Our target was a portion of DNA polymerase III subunit gamma/tau from Paracoccaceae, a component of the bacterial DNA replication machinery.

Its sequence was: MKLSTRTDISAPAGFVFGRLADFGGFERVAMRRGITLKRLDTLNEPGAGMSWDIGFRFRGKQRQMITDVKRFEVPELIVYEGVSNSFEAVMDFDLTDLSRTRTRLQVGLELKPRSLGARLMIQSAKLGKGNLERRFKERIEQFAQDIERQHEKIV

The site had two sides. On one, a loop and its flanking strands presented target F58 alongside the positively charged R59, K61 and R63. On the other, a helical stretch offered the hydrophobic L116, L120, M121 and L132 among polar residues and arginines.

We started from a helical minibinder of 75 residues: NDEDEEEADAQHERLKVRLAAYLRRRTDLSDAEAEEAADQYLAVAAALQPFYDEEKDDDEVMDESERIVDGILAA

Modelled complex:
Amino acid sequence: MKLSTRTDISAPAGFVFGRLADFGGFERVAMRRGITLKRLDTLNEPGAGMSWDIGFRFRGKQRQMITDVKRFEVPELIVYEGVSNSFEAVMDFDLTDLSRTRTRLQVGLELKPRSLGARLMIQSAKLGKGNLERRFKERIEQFAQDIERQHEKIV
Amino acid sequence: NDEDEEEADAQHERLKVRLAAYLRRRTDLSDAEAEEAADQYLAVAAALQPFYDEEKDDDEVMDESERIVDGILAA
């Protein structure tokens, strides 16, 4: 199953990429929500090969996902790969310069089932795919607006 | 809140038992395999529920789940 959306951001691509690559910030938000993160790599700098063992409790069960940065091409592209018992996920963030002050962000998410339960879920999700695509777009637009606000504070 | 989450966890457990039993009737899955499949399906359905703005009681959820299972097995 694939979802994608596109939005334009009133900020330079380097700034937008810096917000996407703020792993320390993402780790702090996750910890406040009770999500455990354990670094699996030993890299000193952001890049391909960064990896996390992500743990969280949901619906009475401790759940786990291993997430890797698959590609890290400053300032244009980040690709994440996540693997759990249920599915593999690939998420890509692609940036295109529209001008020195504007960036186009394209976000894609692909889910591949690894189990019968995940196959059942994907078939259920297809019945409401339009709603999923709408909510996905809304979440990405909110994220983009936050980046714009952060950029406005420094100009 | 804690009370809402406890009720959601209780509903999940009730539905998991029912759906796993349905899967065992319709498939060659072991008890463990049926329970895991039911858990995975219901957990993701719960994560997606806010996107649909619908509330369903146990029987409505089960009717929908059984229809989806039957459709996949018939394919």

Its first helix lay against target R59, its second ran across the site, and its third rested near target L120. Each design was compared with the best one so far, which I'll call the template. All the structures and changes in binding I'll describe were computed, and none was measured.

The first design carried D39->Q, in the binder's second helix, where the aspartate formed salt bridges with target K61 and R63. The edit was predicted to be harmless, though no improvement. The glutamine found no lasting partner and the binder sat in a different pose, which may have made up for the lost charge pairing.

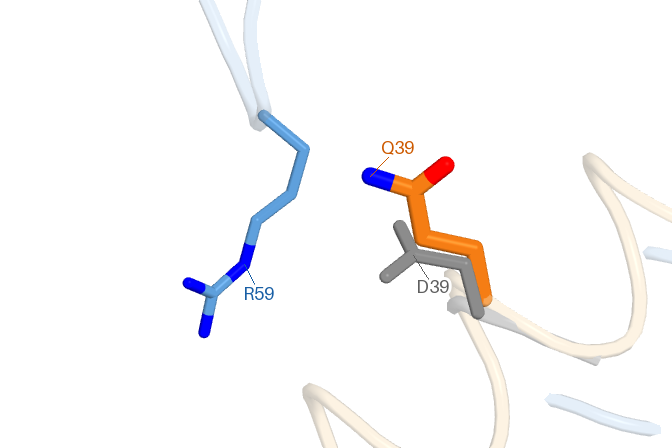
Binder edit D39->Q near target R59, with the old binder laid onto the new pose, the old side chain gray, the new one orange and target residues blue. Dashes in these pictures mark polar contacts in a single prediction; the description keeps to bonds found in a majority of the models.

Next came R67->L, in the third helix, at an arginine with no regular contact with the target. By the model, this design was about as likely to bind as the template. The leucine did not engage the target either, so the position probably lay outside the working interface.

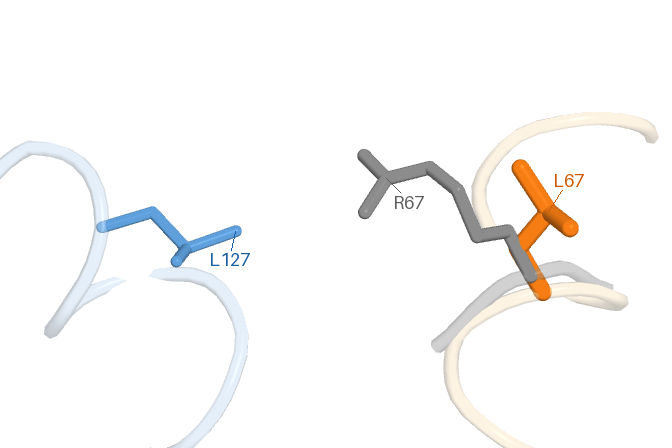
Binder edit R67->L, shown with target L127.

The following design combined H12->Y and E36->W. Binder H12, in the first helix, rested against target R59, while E36, in the second, paired with target K61. Together the edits were predicted to weaken binding greatly, and the binder could no longer be placed reliably. Larger rings may have fitted poorly along this charged edge, and tryptophan could not replace a salt bridge, but neither edit was tried alone.

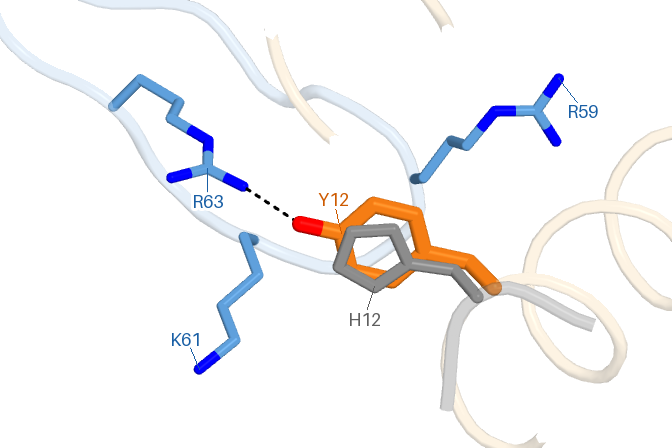
Binder edit H12->Y, with target R59, K61 and R63.

D39->L returned to the aspartate that paired with target K61 and R63. This edit was expected to hurt, and no dependable binding arrangement emerged. Since glutamine had been tolerated, losing the charge was probably not the whole problem. A purely hydrophobic side chain may have been a poor neighbour for charged groups that need water or polar partners.

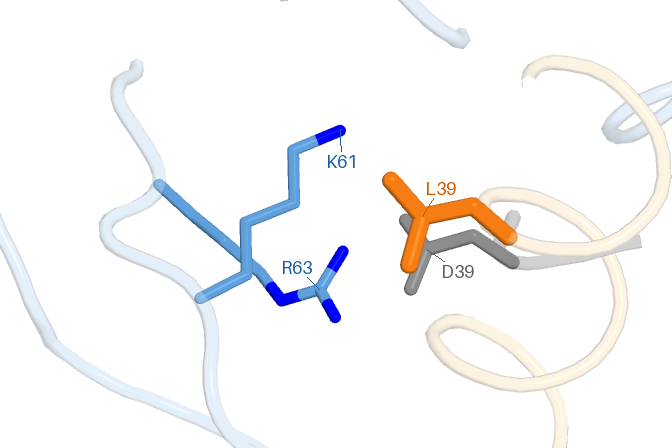
Binder edit D39->L, laid onto the template's pose beside target K61 and R63.

Then came Q40->D with Y41->F, in the middle of the second helix. The glutamine hydrogen-bonded to target S115 and touched G117, and the tyrosine lay on target L120 and M121. The model made this design less likely to bind. Binder D40 kept the glutamine's contacts and added a hydrogen bond to target S86, but F41 held only M121. Reduced packing on L120 may have outweighed the new bond, although either edit could have been responsible.

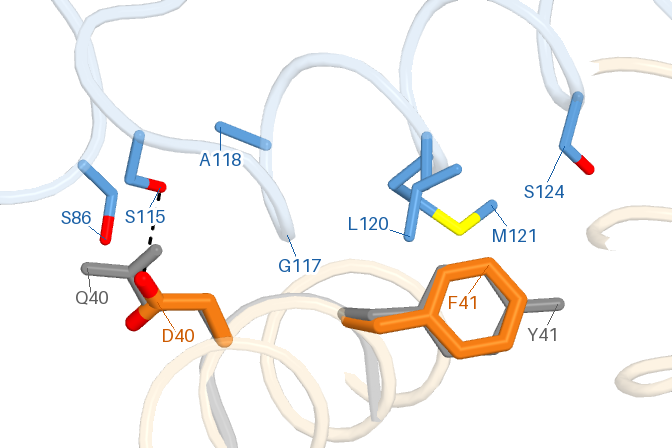
Binder edits Q40->D and Y41->F, with target residues including S86, S115, G117, L120 and M121.

In the third helix, I72->Y replaced an isoleucine that sat against target L120 and Q123. It was predicted to strengthen binding, and this design became the template. The tyrosine kept those contacts, reached target L116 and hydrogen-bonded to R119. Its ring plausibly covered more of the hydrophobic patch while carrying a hydroxyl out to the polar rim.

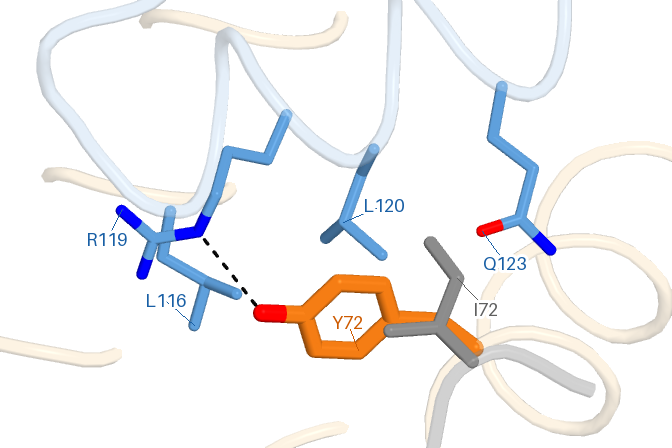
Binder edit I72->Y, with target L116, R119, L120 and Q123.

A47->L enlarged a second-helix alanine that touched target F58. Predicted binding hardly moved, so the alanine stayed. The leucine met the same phenylalanine, and binder Y52 picked up target L132. There seemed to be room for a larger side chain here, but little reward for it.

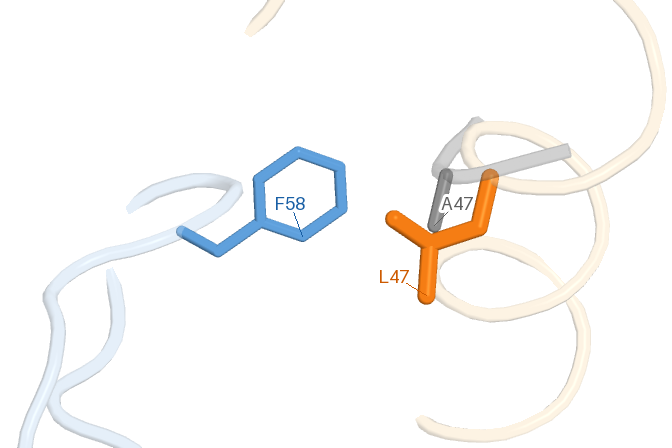
Binder edit A47->L beside target F58.

The next design paired L48->G with Y72->Q. In the template, binder L48 leaned on target M121, and Y72 engaged target L116, R119, L120 and Q123. The pair was predicted to be very harmful, leaving the binder's placement uncertain. Both edits removed hydrophobic surface, and glycine may also have loosened the second helix, but their shares of the damage could not be separated.

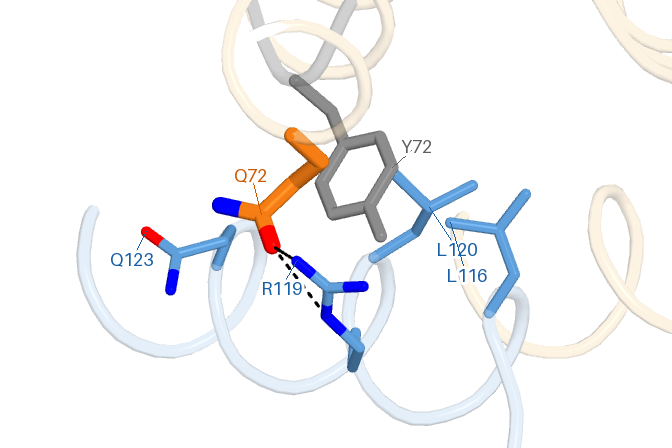
Binder edit Y72->Q, with target L116, R119, L120 and Q123.

A46->S added a hydroxyl to a second-helix alanine lying against target F58 and R59. This was expected to help, and it was carried forward. The serine preserved the packing and hydrogen-bonded to R59, which also gained salt bridges with binder E5 and D9, while binder L48 lost touch with target M121. A small polar side chain may have held the arginine where the first helix's acids could reach it.

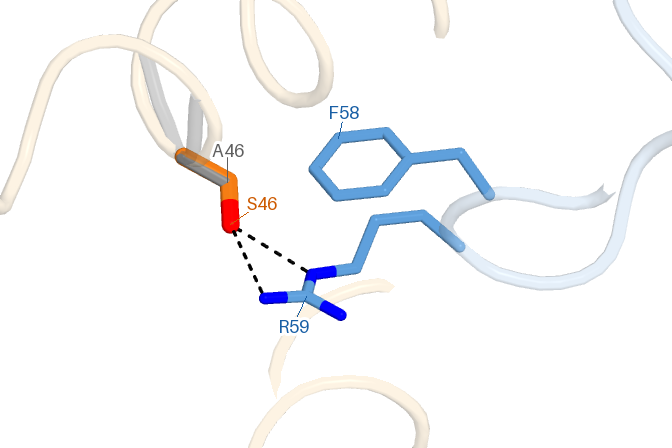
Binder edit A46->S beside target F58 and R59.

One position back, A45->Y replaced an alanine in contact with target M121. It was expected neither to help nor to hurt, and the template stood. For all its size, the tyrosine still touched only that methionine, which may explain the lack of change.

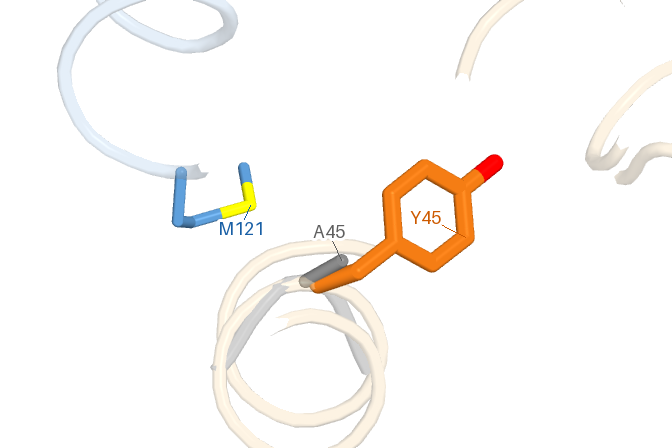
Binder edit A45->Y beside target M121.

D9->Q and Y41->K were then made together. Binder D9 formed a salt bridge with target R59, and Y41 covered target G117, L120 and M121. This design was far less likely to bind, by the model. The glutamine still touched R59 without pairing charges, and the lysine retained only L120. A flexible, charged chain was probably a poor substitute for a ring on that patch, though the lost salt bridge may also have mattered.

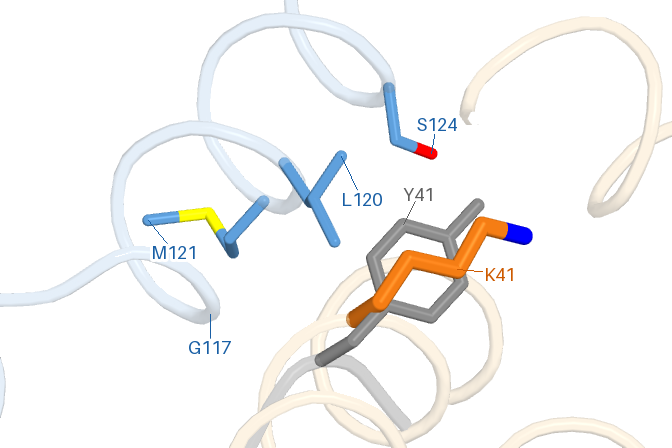
Binder edit Y41->K, with target G117, L120, M121 and S124.

Another design joined A45->Y to E64->H. The alanine touched target M121, whereas the glutamate, in the third helix, had no consistent partner on the target. The combination was predicted to be helpful, and both edits entered the template. Binder Y45 stayed on M121, H64 hydrogen-bonded to target S124, and Y52 gained contact with target L132. Because A45->Y alone had made no difference, the gain probably came from the histidine, by itself or in concert with the tyrosine.

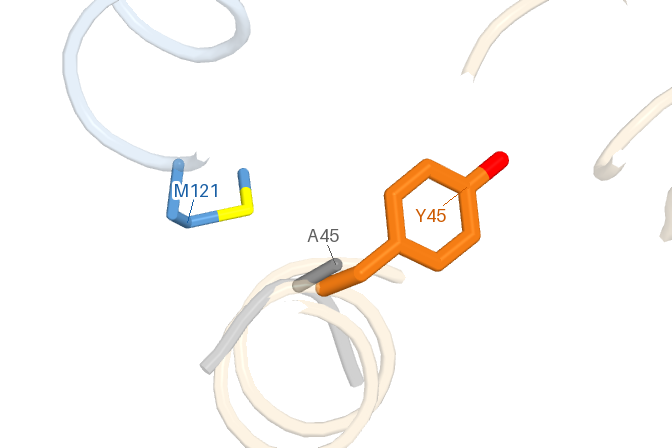
Binder edit A45->Y in the paired design, with target M121.

H12->D was tried with F51->Y. The histidine lay against target R59. The phenylalanine, late in the second helix, nestled among target L132, R135 and R139, with a backbone hydrogen bond to R135. These edits were expected to hurt badly. Binder D12 made a salt bridge with R59 and L48 regained target M121, but Y51 had no stable contact, and binder E5, D9 and E36 lost their salt bridges. The added hydroxyl may not have fitted, or the new acid may have competed with its neighbours for R59.

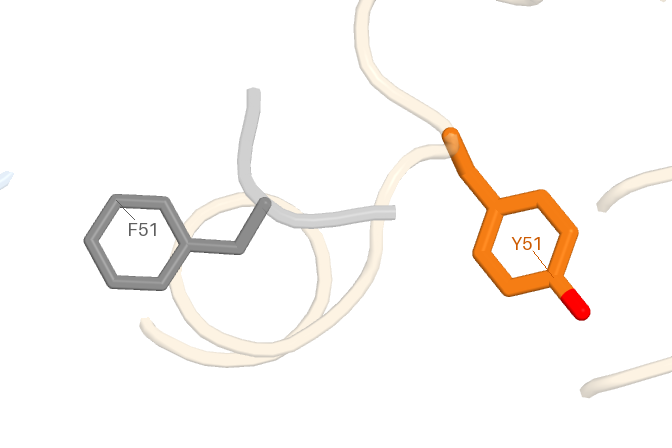
Binder edit F51->Y, with the old binder laid onto the new pose and no target residue near enough to draw.

D39->E lengthened the acid that paired with target K61 and R63. The edit was predicted to be harmless but brought no gain, and it was not kept. The glutamate bridged to R63 and merely touched K61. Binder Y41 gained target S124, while binder E36 lost its salt bridge to K61 and A43 left target F58. Taken with the glutamine and leucine designs, this suggested that polarity mattered more here than exact length or charge.

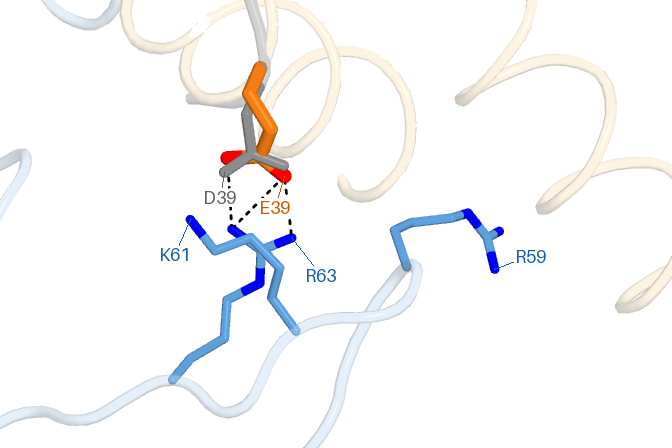
Binder edit D39->E, with target R59, K61 and R63.

Y72->R changed the tyrosine that lay across target L116, R119, L120 and Q123 and hydrogen-bonded to R119. Binding was predicted to weaken. The arginine packed only against L120 and brought its positive charge close to R119, so repulsion probably compounded the loss of the ring.

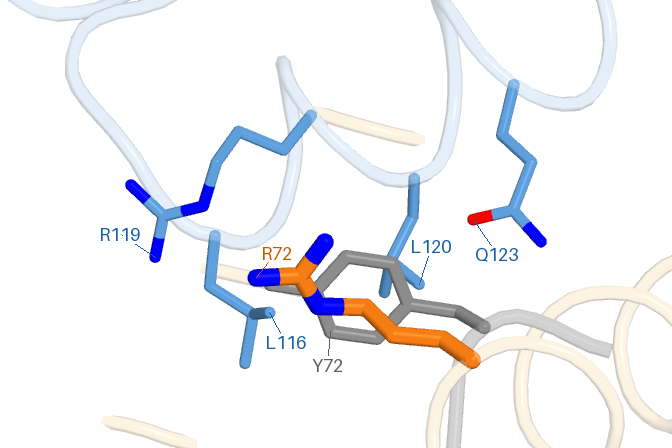
Binder edit Y72->R, with target L116, R119, L120 and Q123.

Y72->I took that same tyrosine, with the same partners, back to the starting residue. The reversal was predicted to be harmful. Isoleucine touched target R119, L120 and Q123 but missed L116 and could not make the hydrogen bond. Binder L29 also left L116, and Y52 left target L132. This supported the idea that the position benefited from tyrosine's reach and polar tip.

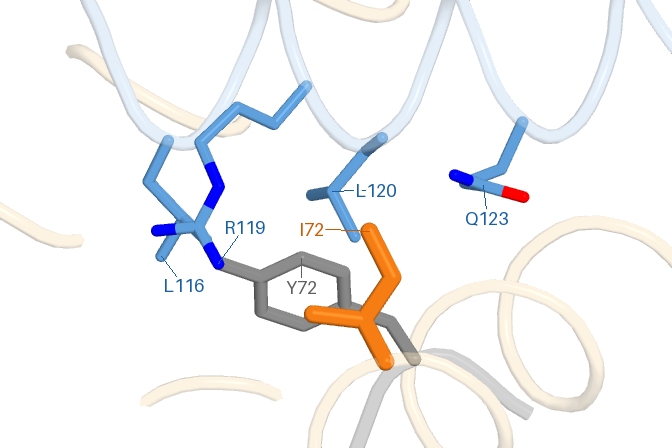
Binder edit Y72->I, with target L116, R119, L120 and Q123.

Y41->T and Y52->I exchanged two tyrosines of the second helix. The former covered target G117, L120 and M121, and the latter target G128, N131 and L132. By the model, the resulting design was much less likely to bind. The threonine only grazed its patch, the isoleucine made no lasting contact, and binder L29 and A37 came away from target L116. The shorter, branched side chains probably could not span the gap, though the cost of each was unresolved.

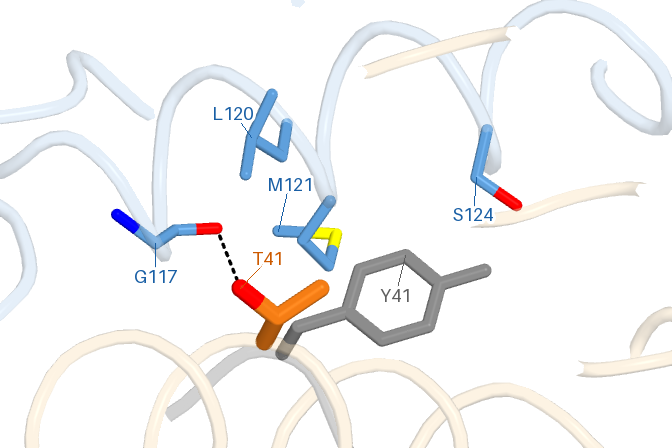
Binder edit Y41->T, with target G117, L120, M121 and S124.

V44->G removed a second-helix side chain that rested on target F87 and M121. The edit was predicted to strengthen binding, and it was kept. The glycine scarcely brushed M121, binder Y45 lost that methionine, and binder L29 lost target L116. These contacts did not explain the gain; relief of crowding was only a possibility.

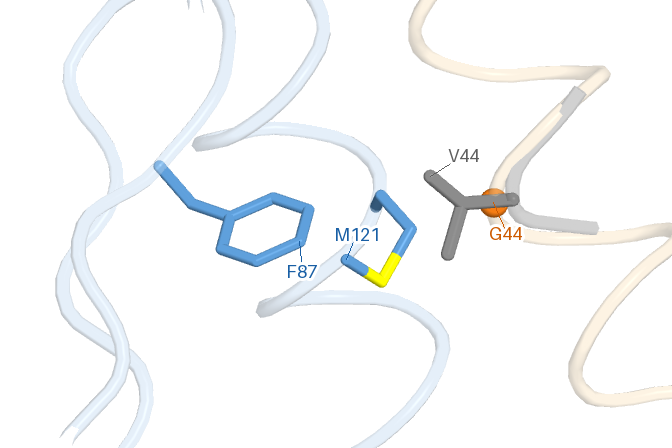
Binder edit V44->G beside target F87 and M121.

That design was the best overall, carrying V44->G, A45->Y, A46->S, E64->H and I72->Y. Its interface was predicted with confidence, and by the model it was far more likely to bind than the starting design.

Its sequence was: NDEDEEEADAQHERLKVRLAAYLRRRTDLSDAEAEEAADQYLAGYSALQPFYDEEKDDDEVMDHSERIVDGYLAA

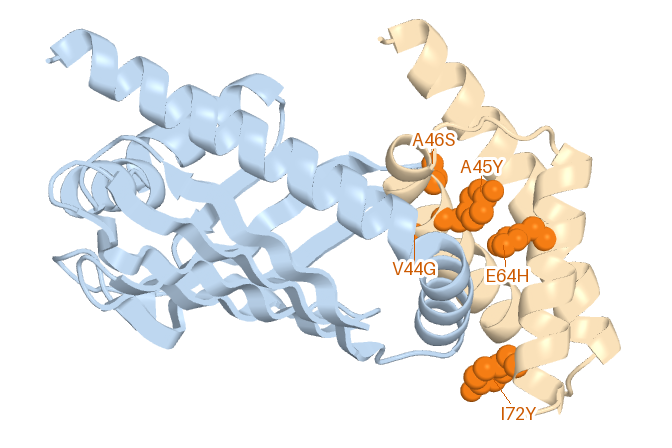
The final complex, with the target pale blue, the binder pale orange and the side chains that differ from the start as orange spheres.

So what did this target want from a binder? Along its helical side, the predictions favored aromatic residues. The clearest case was tyrosine at binder position 72, covering target L116 and L120 and hydrogen-bonding to R119. Binder Y41 on target L120 and M121, F51 among L132, R135 and R139, and Y52 by G128 and N131 also appeared to carry the interface, though that evidence came from paired edits. Histidine at binder 64, tried alongside Y45, supplied a partner for target S124.

On the charged side, the predictions favored serine at binder 46 and acids at 5 and 9 around target R59, with a polar residue at 39 facing target K61 and R63. In between, glycine was preferred to valine at binder 44, and extra bulk at 45 or 47 earned nothing alone. The things to avoid, by the model, were leucine at binder 39, a positive charge at 72, and combinations of edits that stripped the aromatic rings from the target's hydrophobic surface.